Designing a minibinder for a Flavobacteriaceae porin family protein

The target is a porin family protein from Flavobacteriaceae.

Target sequence, possibly one domain of the protein: MKKLFLAAFAVFAFSNIQAQGTSFGVTAGLSNLNVQASLGGDEDDESETGFHIGLLADLGISEKFHVQPELTFSNGGDVSFINLNVLAKFYVSDGLNLQAGPTIGTAGGDDIDAVEALLGDDFTKLNLGLAVGAGYDISESFFAQARYGFQINDHFKGSGNGEIKINNFLVGVGYKF

Starting binder sequence: SAEEVKEAIEELLEKYFGPDKTTGAPLLYFAFKIEFFRRVEEAAENGEDLEAVLEEARVSVEATARARANQ

In silico complex, binder last:
């Protein structure tokens, strides 16, 4: 009987989310992964362009304030990320919004495997970041967006003054059901 | 000298992982640079053989580049 109550509660919660202006959608586009490194006094960066795809929910808290959790896959070269992003969206005019929020992701791909083999415990796949961006609702269903995510933590955990951060610039389109 | 070995390592990394050469691999480039520059500094501080560190870097980079080419 307790499982039935939990299932009923879940159905009720989902129904109320739908009634409060919740939309679900998908997004896809380009991804530019920028690897920043520093060692001693030297800083440098290089980028690789790939693609991103994602799932999102657009939670209309009010007419001008939305919260948008996302699950995204992005790549650049032989580096990829799976991210959970939670964007606050503020509509500053009809269709145009500004976005900001936390991101958490895990790095993957063959280059990541090679770095783990080299660095061992001095490397973490974890990418904690902040994203900022803008979006435009082309219609009730279609939208475009651009977003820059920058890493707060460090992929390099070793001794010394080494740093490795990976930032992500996304530009894409999406469709809300 | 430590600086000469670091320059040799950087030339090696540019050859295999640089954006304008064979294939771009910025994460590998920077990870190898950080690790092997650290090993060069430690070897220099401890009076150890710097040419041995360069050979370690060459073997590791070439093995990684070979494995990457077979993906």
């Amino acid at each position: 009987m307790k499982k039935l109550f939990l299932a009923a509660f879940a159905v009720f919660a989902f129904s109320n989310i739908q009634a409060q202006g919740t939309s679900f959608g998908v997004t896809a586009g380009l991804s530019n992964l920028n690897v920043q490194a520093s060692l001693g006094g030297d800083e440098d960066d290089e980028s690789e362009t790939g693609f991103h795809i994602g799932l999102l929910a657009d939670l209309g808290i009010s007419e001008k304030f939305h919260v948008q959790p996302e699950l995204t896959f992005s790549n650049g070269g032989d580096v990829s990320f799976i991210n959970l992003n939670v964007l606050a969206k503020f509509y500053v005019s009809d269709g145009l919004n500004l976005q900001a929020g936390p991101t958490i992701g895990t790095a993957g791909g063959d280059d990541i495997d090679a770095v783990e083999a080299l660095l061992g415990d001095d490397f973490t796949k974890l990418n904690l970041g902040l994203a900022v961006g803008a979006g435009y609702d082309i219609s009730e269903s279609f939208f475009a967006q651009a977003r820059y995510g920058f890493q707060i933590n460090d992929h390099f955990k070793g001794s010394g003054n080494g740093e490795i951060k990976i930032n992500n610039f996304l530009v894409g389109v999406g469709y809300k059901f | 000298s430590a600086e000469e070995v670091k320059e040799a390592i950087e030339e090696l990394l540019e050859k295999y992982f640089g954006p304008d050469k064979t294939t771009g691999a910025p994460l590998l480039y920077f990870a190898f640079k950080i690790e092997f520059f650290r090993r060069v500094e430690e070897a220099a501080e401890n009076g150890e053989d710097l040419e041995a560190v360069l050979e370690e870097a060459r073997v590791s980079v070439e093995a990684t580049a070979r494995a990457r080419a077979n993906q």

All structures here, and all judgments of a change's effect on binding, are computed rather than measured.

1. The first variant carries Leu28→Thr and Gln71→Asn, and it is predicted to bind far worse than the starting design. Before the changes, Leu28 on the binder's second helix rests against target Asp111, and Gln71, at the end of the binder chain, lies against target Asp110. Afterward the binder cannot be placed reliably on the target, so there are no new contacts to read. Threonine is smaller, more polar and less suited to a helix than leucine, and asparagine has less reach than glutamine. Either change could be responsible. The starting design remains the running best.

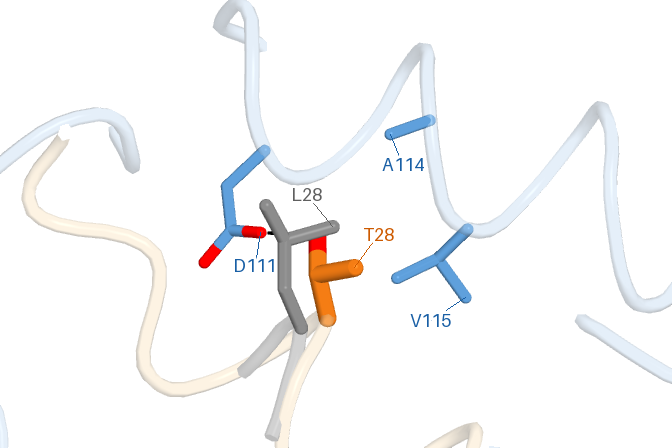
Leu28→Thr is shown near target Asp111, Ala114 and Val115, with the old side chain in gray, the new one in orange and the target's residues in blue. Dashes in these pictures mark polar contacts in a single prediction; the description keeps to bonds found in a majority of the models.

2. With Leu27→Met, predicted binding is essentially unchanged. Leu27, on the second helix, sits among the hydrophobic target residues Val35, Val79, Ile112 and Val115. Methionine keeps Ile112 and Val115 but trades the others for Phe123 and Ile164. The binder backbone at positions 27 and 28 gains hydrogen bonds to target Asp78, while binder Arg68 loses its salt bridge to that residue. The patch seems to accept a more flexible hydrophobic side chain without rewarding it, and leucine stays.

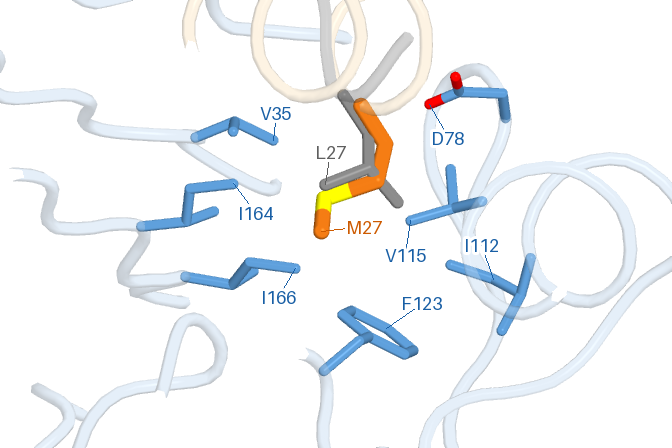
Leu27→Met is shown among target Val35, Asp78, Ile112, Val115, Phe123 and Ile164.

3. Combining Phe32→Tyr with Arg38→Tyr, both on the second helix, gives a variant that performs about as well in silico as the running best. Tyr32 leans on target Leu118 just as phenylalanine does, which suggests that the shared ring supplies the contact and the hydroxyl adds little. Position 38 only grazes target Ser159 with either side chain. Neither change is kept.

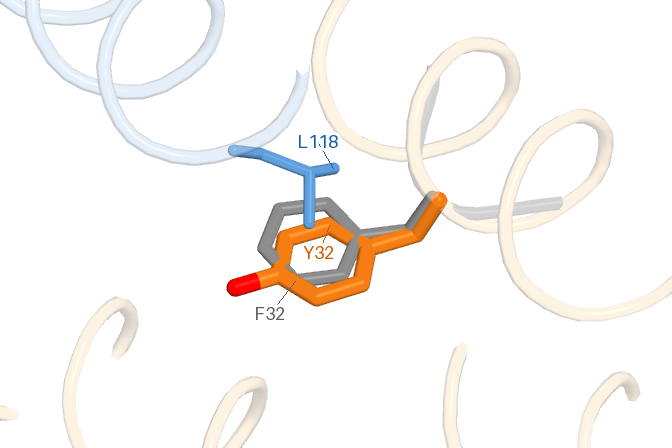
Phe32→Tyr is shown beside target Leu118.

4. Pro26→Arg together with Glu35→Asp is computed to be roughly neutral. Pro26, early in the second helix, touches target Val35, Glu46 and Glu48. Arginine retains only Glu46 of these and adds a salt bridge to target Asp44. Farther along, binder Glu35 lies against target Leu118 and Leu119, near the like charge of target Asp122. The shorter aspartate avoids that charge but hardly reaches the leucines, and binder Leu27 also loses target Val79 and Ile112. Better electrostatics may be offset by poorer packing. The running best stands.

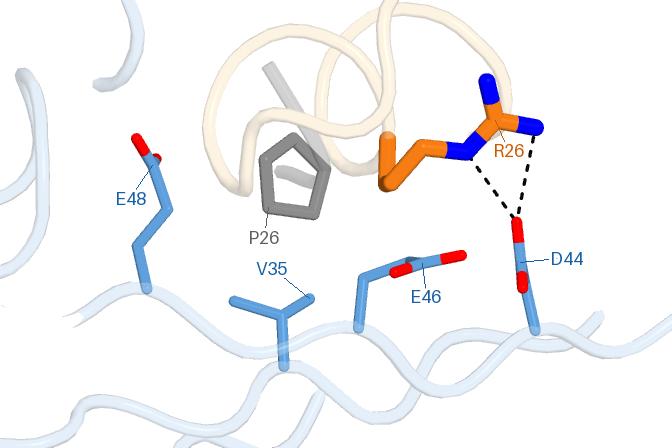
Pro26→Arg is shown with target Val35, Asp44, Glu46 and Glu48.

5. The binder changes Tyr16→Glu and Glu48→Asp leave predicted binding about where it was. Position 16 is in the binder's first helix and position 48 in one of its loops. Neither makes lasting contact with the target before or after, which probably accounts for the result. Both changes are dropped.

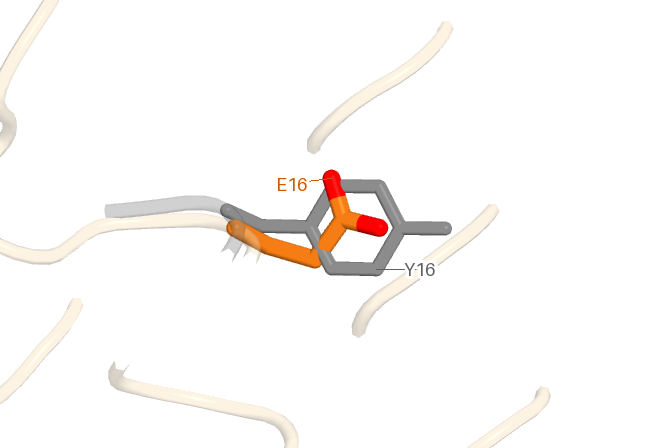
Tyr16→Glu is shown, with no target residue close enough to draw.

6. The variant with Ala31→Arg and Glu35→Leu underperforms in silico by a wide margin. In the running best, Ala31 on the second helix fits against target Val115, and binder Glu35 meets target Leu118 and Leu119. The variant has no dependable bound arrangement. A likely cause is that a long, charged arginine cannot fit where a methyl group meets a hydrophobic surface. Leucine at 35 is not tested alone, however, so its share is unknown. The pair is discarded.

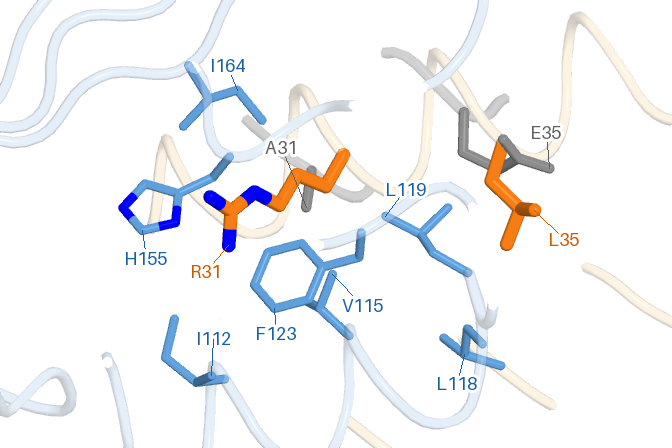
Ala31→Arg and Glu35→Leu are shown facing target Ile112, Val115, Leu118, Leu119 and Phe123.

7. Lys21→Gly makes no appreciable difference to predicted binding. This binder loop position has no consistent contact with the target as either lysine or glycine. Binder Leu27 picks up a contact with target Asp111, to no evident benefit, and lysine is retained.

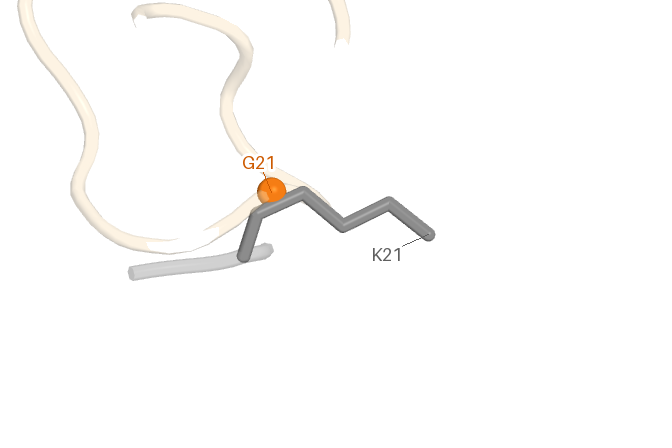
Lys21→Gly is shown, with no target residue near enough to appear.

8. Arg39→Met is computed to be unfavorable. Arg39, on the binder's second helix, only brushes target Leu118, and methionine makes no persistent contact, so the contacts do not explain the loss well. One possibility is that removing a positive charge lessens long-range attraction to a site rich in aspartate and glutamate. Arginine stays.

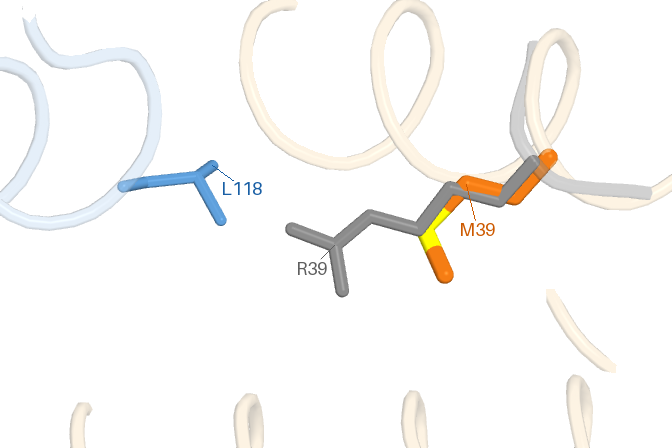
Arg39→Met is shown near target Leu118.

9. When Leu27→Phe is paired with Lys33→Met, predicted binding is reduced. Phenylalanine keeps all of leucine's partners and also reaches target Phe123, His155, Ile164 and Ile166. The binder backbone gains hydrogen bonds to target Asp78 as binder Arg68 loses its salt bridge there, an exchange that comes without net cost in variant 2. Binder Lys33 lightly touches target Leu39, and methionine loses even that. The ring may crowd the patch, or the lost positive charge may matter; this variant cannot separate the two. More contacts need not mean a better design, and neither change is kept.

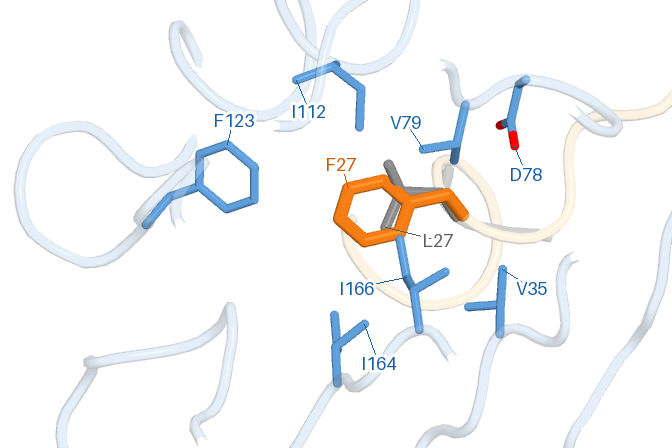
Leu27→Phe is shown among target Val35, Asp78, Val79, Ile112, Phe123, Ile164 and Ile166.

10. The Gln71→Arg variant is predicted to bind about as well as the running best. Arginine preserves glutamine's contact with target Asp110 and forms salt bridges with target Asp78, Asp110 and Asp111. The charges are complementary, but at a chain end the cost of ordering a flexible side chain and displacing water may cancel the gain. The starting design is still the running best.

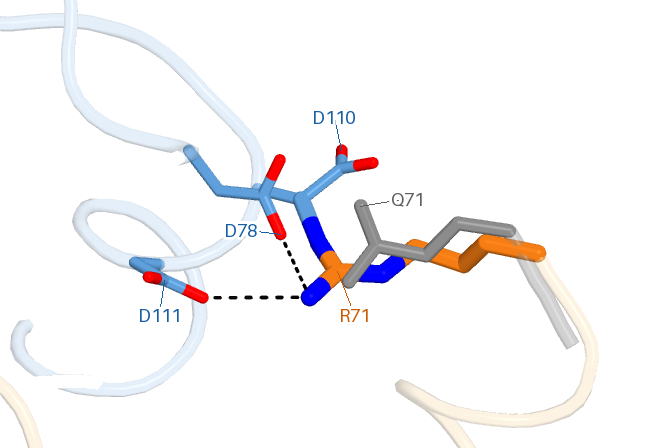
Gln71→Arg is shown with target Asp78, Asp110 and Asp111.

11. With Thr22→Ser and Thr23→Val, predicted binding is improved. The threonines sit where a binder loop enters the second helix, and neither engages the target consistently. Val23 now nestles against target Val35, Ser47, Glu48 and Val79, with a backbone hydrogen bond to Glu48, while Ser22 just skims target Glu46 and Glu48. The binder also shifts: its Lys21 replaces its Pro19 against target Glu46, and its Phe30 reaches target Ser38. Valine has threonine's shape with a methyl in place of the hydroxyl, which plausibly suits the target's valines, though serine may also contribute. Both changes are carried forward in the new running best.

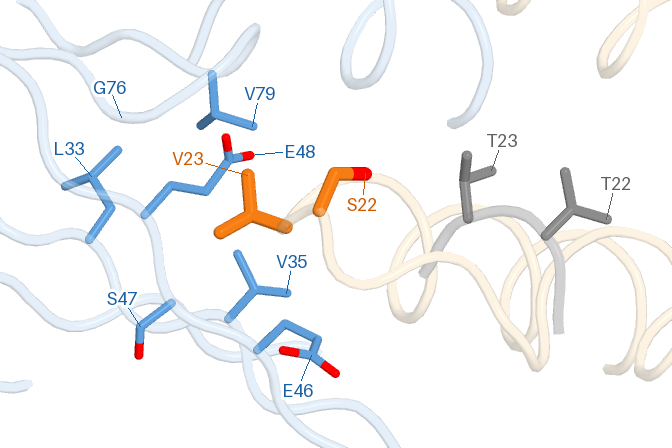
Thr23→Val and Thr22→Ser are shown with target Val35, Glu46, Ser47, Glu48 and Val79, the old binder overlaid on the new pose.

12. Leu28→Lys gives a variant that is predicted to bind worse. In the running best, Leu28 rests on target Val115. Lysine gives up that contact for a salt bridge with target Asp111. Elsewhere, binder Arg68 gains a salt bridge to target Asp78, and binder Pro26 loses touch with target Asp45. The hydrophobic contact appears to be worth more than the new charge pairs, a reading consistent with the polar threonine in variant 1. Leucine is retained.

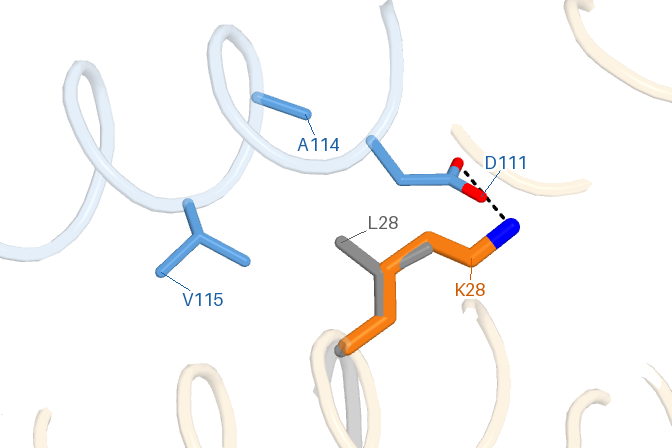
Leu28→Lys is shown beside target Asp111, Ala114 and Val115.

13. The Pro26→His variant outperforms the running best in silico. Proline touches target Val35, Asp45 and Glu46. Histidine keeps these, extends to target Asp44 and hydrogen-bonds to its backbone. Nearby, binder Leu27 gains target Ile166 and binder Leu28 gains target Asp111 and Ala114, although binder Phe30 loses target Leu39. A polar ring probably suits this acidic strand because it can both lie against it and donate a hydrogen bond. Arginine also reaches Asp44 in variant 4, but gives up Val35, and is tested with a second change in a different background. His26 joins Ser22 and Val23 in the running best.

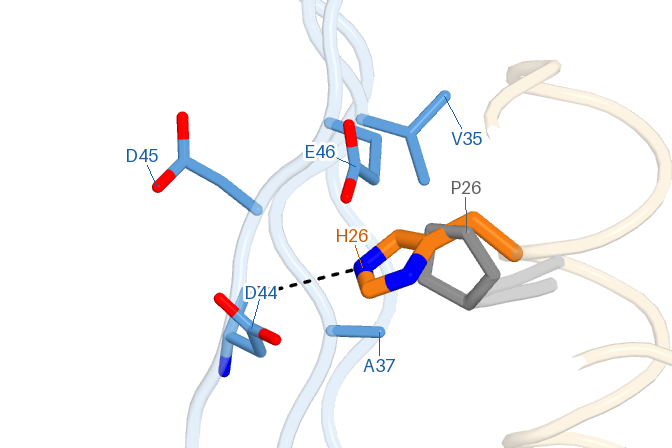
Pro26→His is shown with target Val35, Ala37, Asp44, Asp45 and Glu46.

14. After Leu27→Val, predicted binding is about the same. Leucine now lies against target Val35 and Ile166, whereas valine meets Val35, Val115 and Ile164. As with methionine, one set of hydrophobic contacts seems able to stand in for another. The change is not adopted.

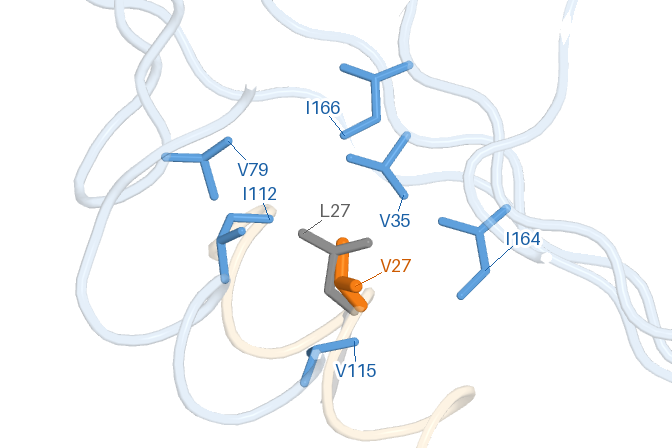
Leu27→Val is shown among target Val35, Val79, Ile112, Val115, Ile164 and Ile166.

15. Glu14→Asp with Val23→Pro is computed to be unfavorable. Binder position 14, in the first helix, has no regular target partner in either form. Pro23 still touches target Val35, Ser47 and Glu48, but loses Val79 and the backbone hydrogen bond to Glu48. Proline has no amide hydrogen to donate, which makes it the likelier cause, although its effect is not isolated. Binder Leu27 also loses target Ile166. The running best is kept.

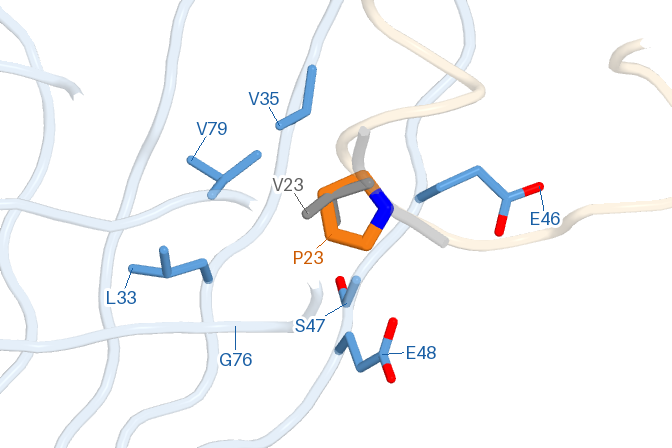
Val23→Pro is shown with target Val35, Glu46, Ser47, Glu48 and Val79.

16. Tyr16→Glu, this time alone, leaves predicted binding effectively unchanged. As in variant 5, neither side chain at this first-helix position settles against the target, and the added negative charge has no evident effect. Tyrosine stays.

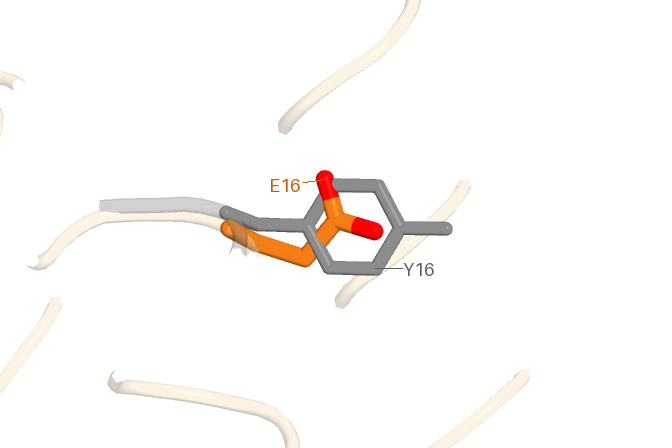
Tyr16→Glu is shown, with no target residue within drawing range.

The best design overall is variant 13, which carries Thr22→Ser, Thr23→Val and Pro26→His. It is predicted to bind far better than the starting design, and its interface is modelled with confidence.

Final binder sequence: SAEEVKEAIEELLEKYFGPDKSVGAHLLYFAFKIEFFRRVEEAAENGEDLEAVLEEARVSVEATARARANQ

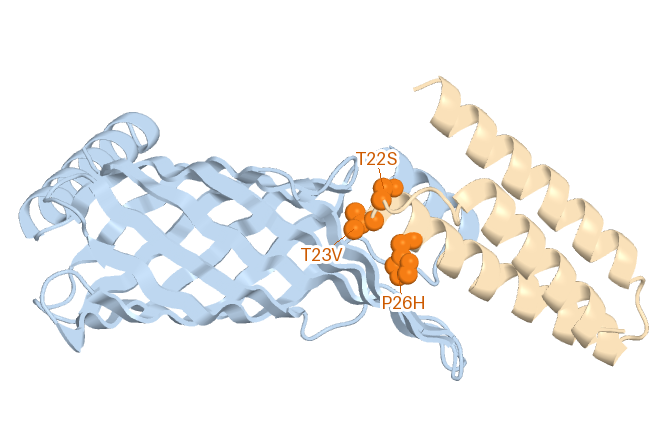
The whole final complex is shown with the target in pale blue, the binder in pale orange and the side chains that differ from the start as orange spheres.

The predictions favor a binder whose second helix carries the interface. At the start of that helix, they favor valine at 23, tested alongside serine at 22, with its side chain against target Val35 and Val79 and its backbone free to hydrogen-bond to target Glu48. At 26 they favor histidine, which lies along the target's Asp44 to Glu46 strand and bonds to its backbone. Position 27 accepts leucine, methionine or valine, while 28 does best as leucine against target Ala114 and Val115.

Farther along, binder Phe30 covers the target's strands around Ala37 and Asp44, and the small Ala31 fits against target Val115 and Leu119. An aromatic ring at 32 and the Glu35 side chain meet target Leu118, and binder Ile34 and Phe37 cover target Leu39. Positions 30, 34 and 37 are never varied, so their roles rest on the modelled structure alone. Polar contacts complete the interface, with binder Lys33, Arg68 and Gln71 pairing with target Asp42, Asp111 and Asp110, respectively.

The predictions argue against trading Leu28 for lysine or Arg39 for methionine. Less certainly, because these changes come in pairs, they also argue against proline at 23, threonine at 28 with asparagine at 71, arginine at 31 with leucine at 35, and phenylalanine at 27 with methionine at 33. Although the site is acidic, no variant that introduces an arginine or lysine improves predicted binding. What the predictions favor is keeping the existing positive charges near the interface while adding close packing and backbone hydrogen bonds at the start of the second helix.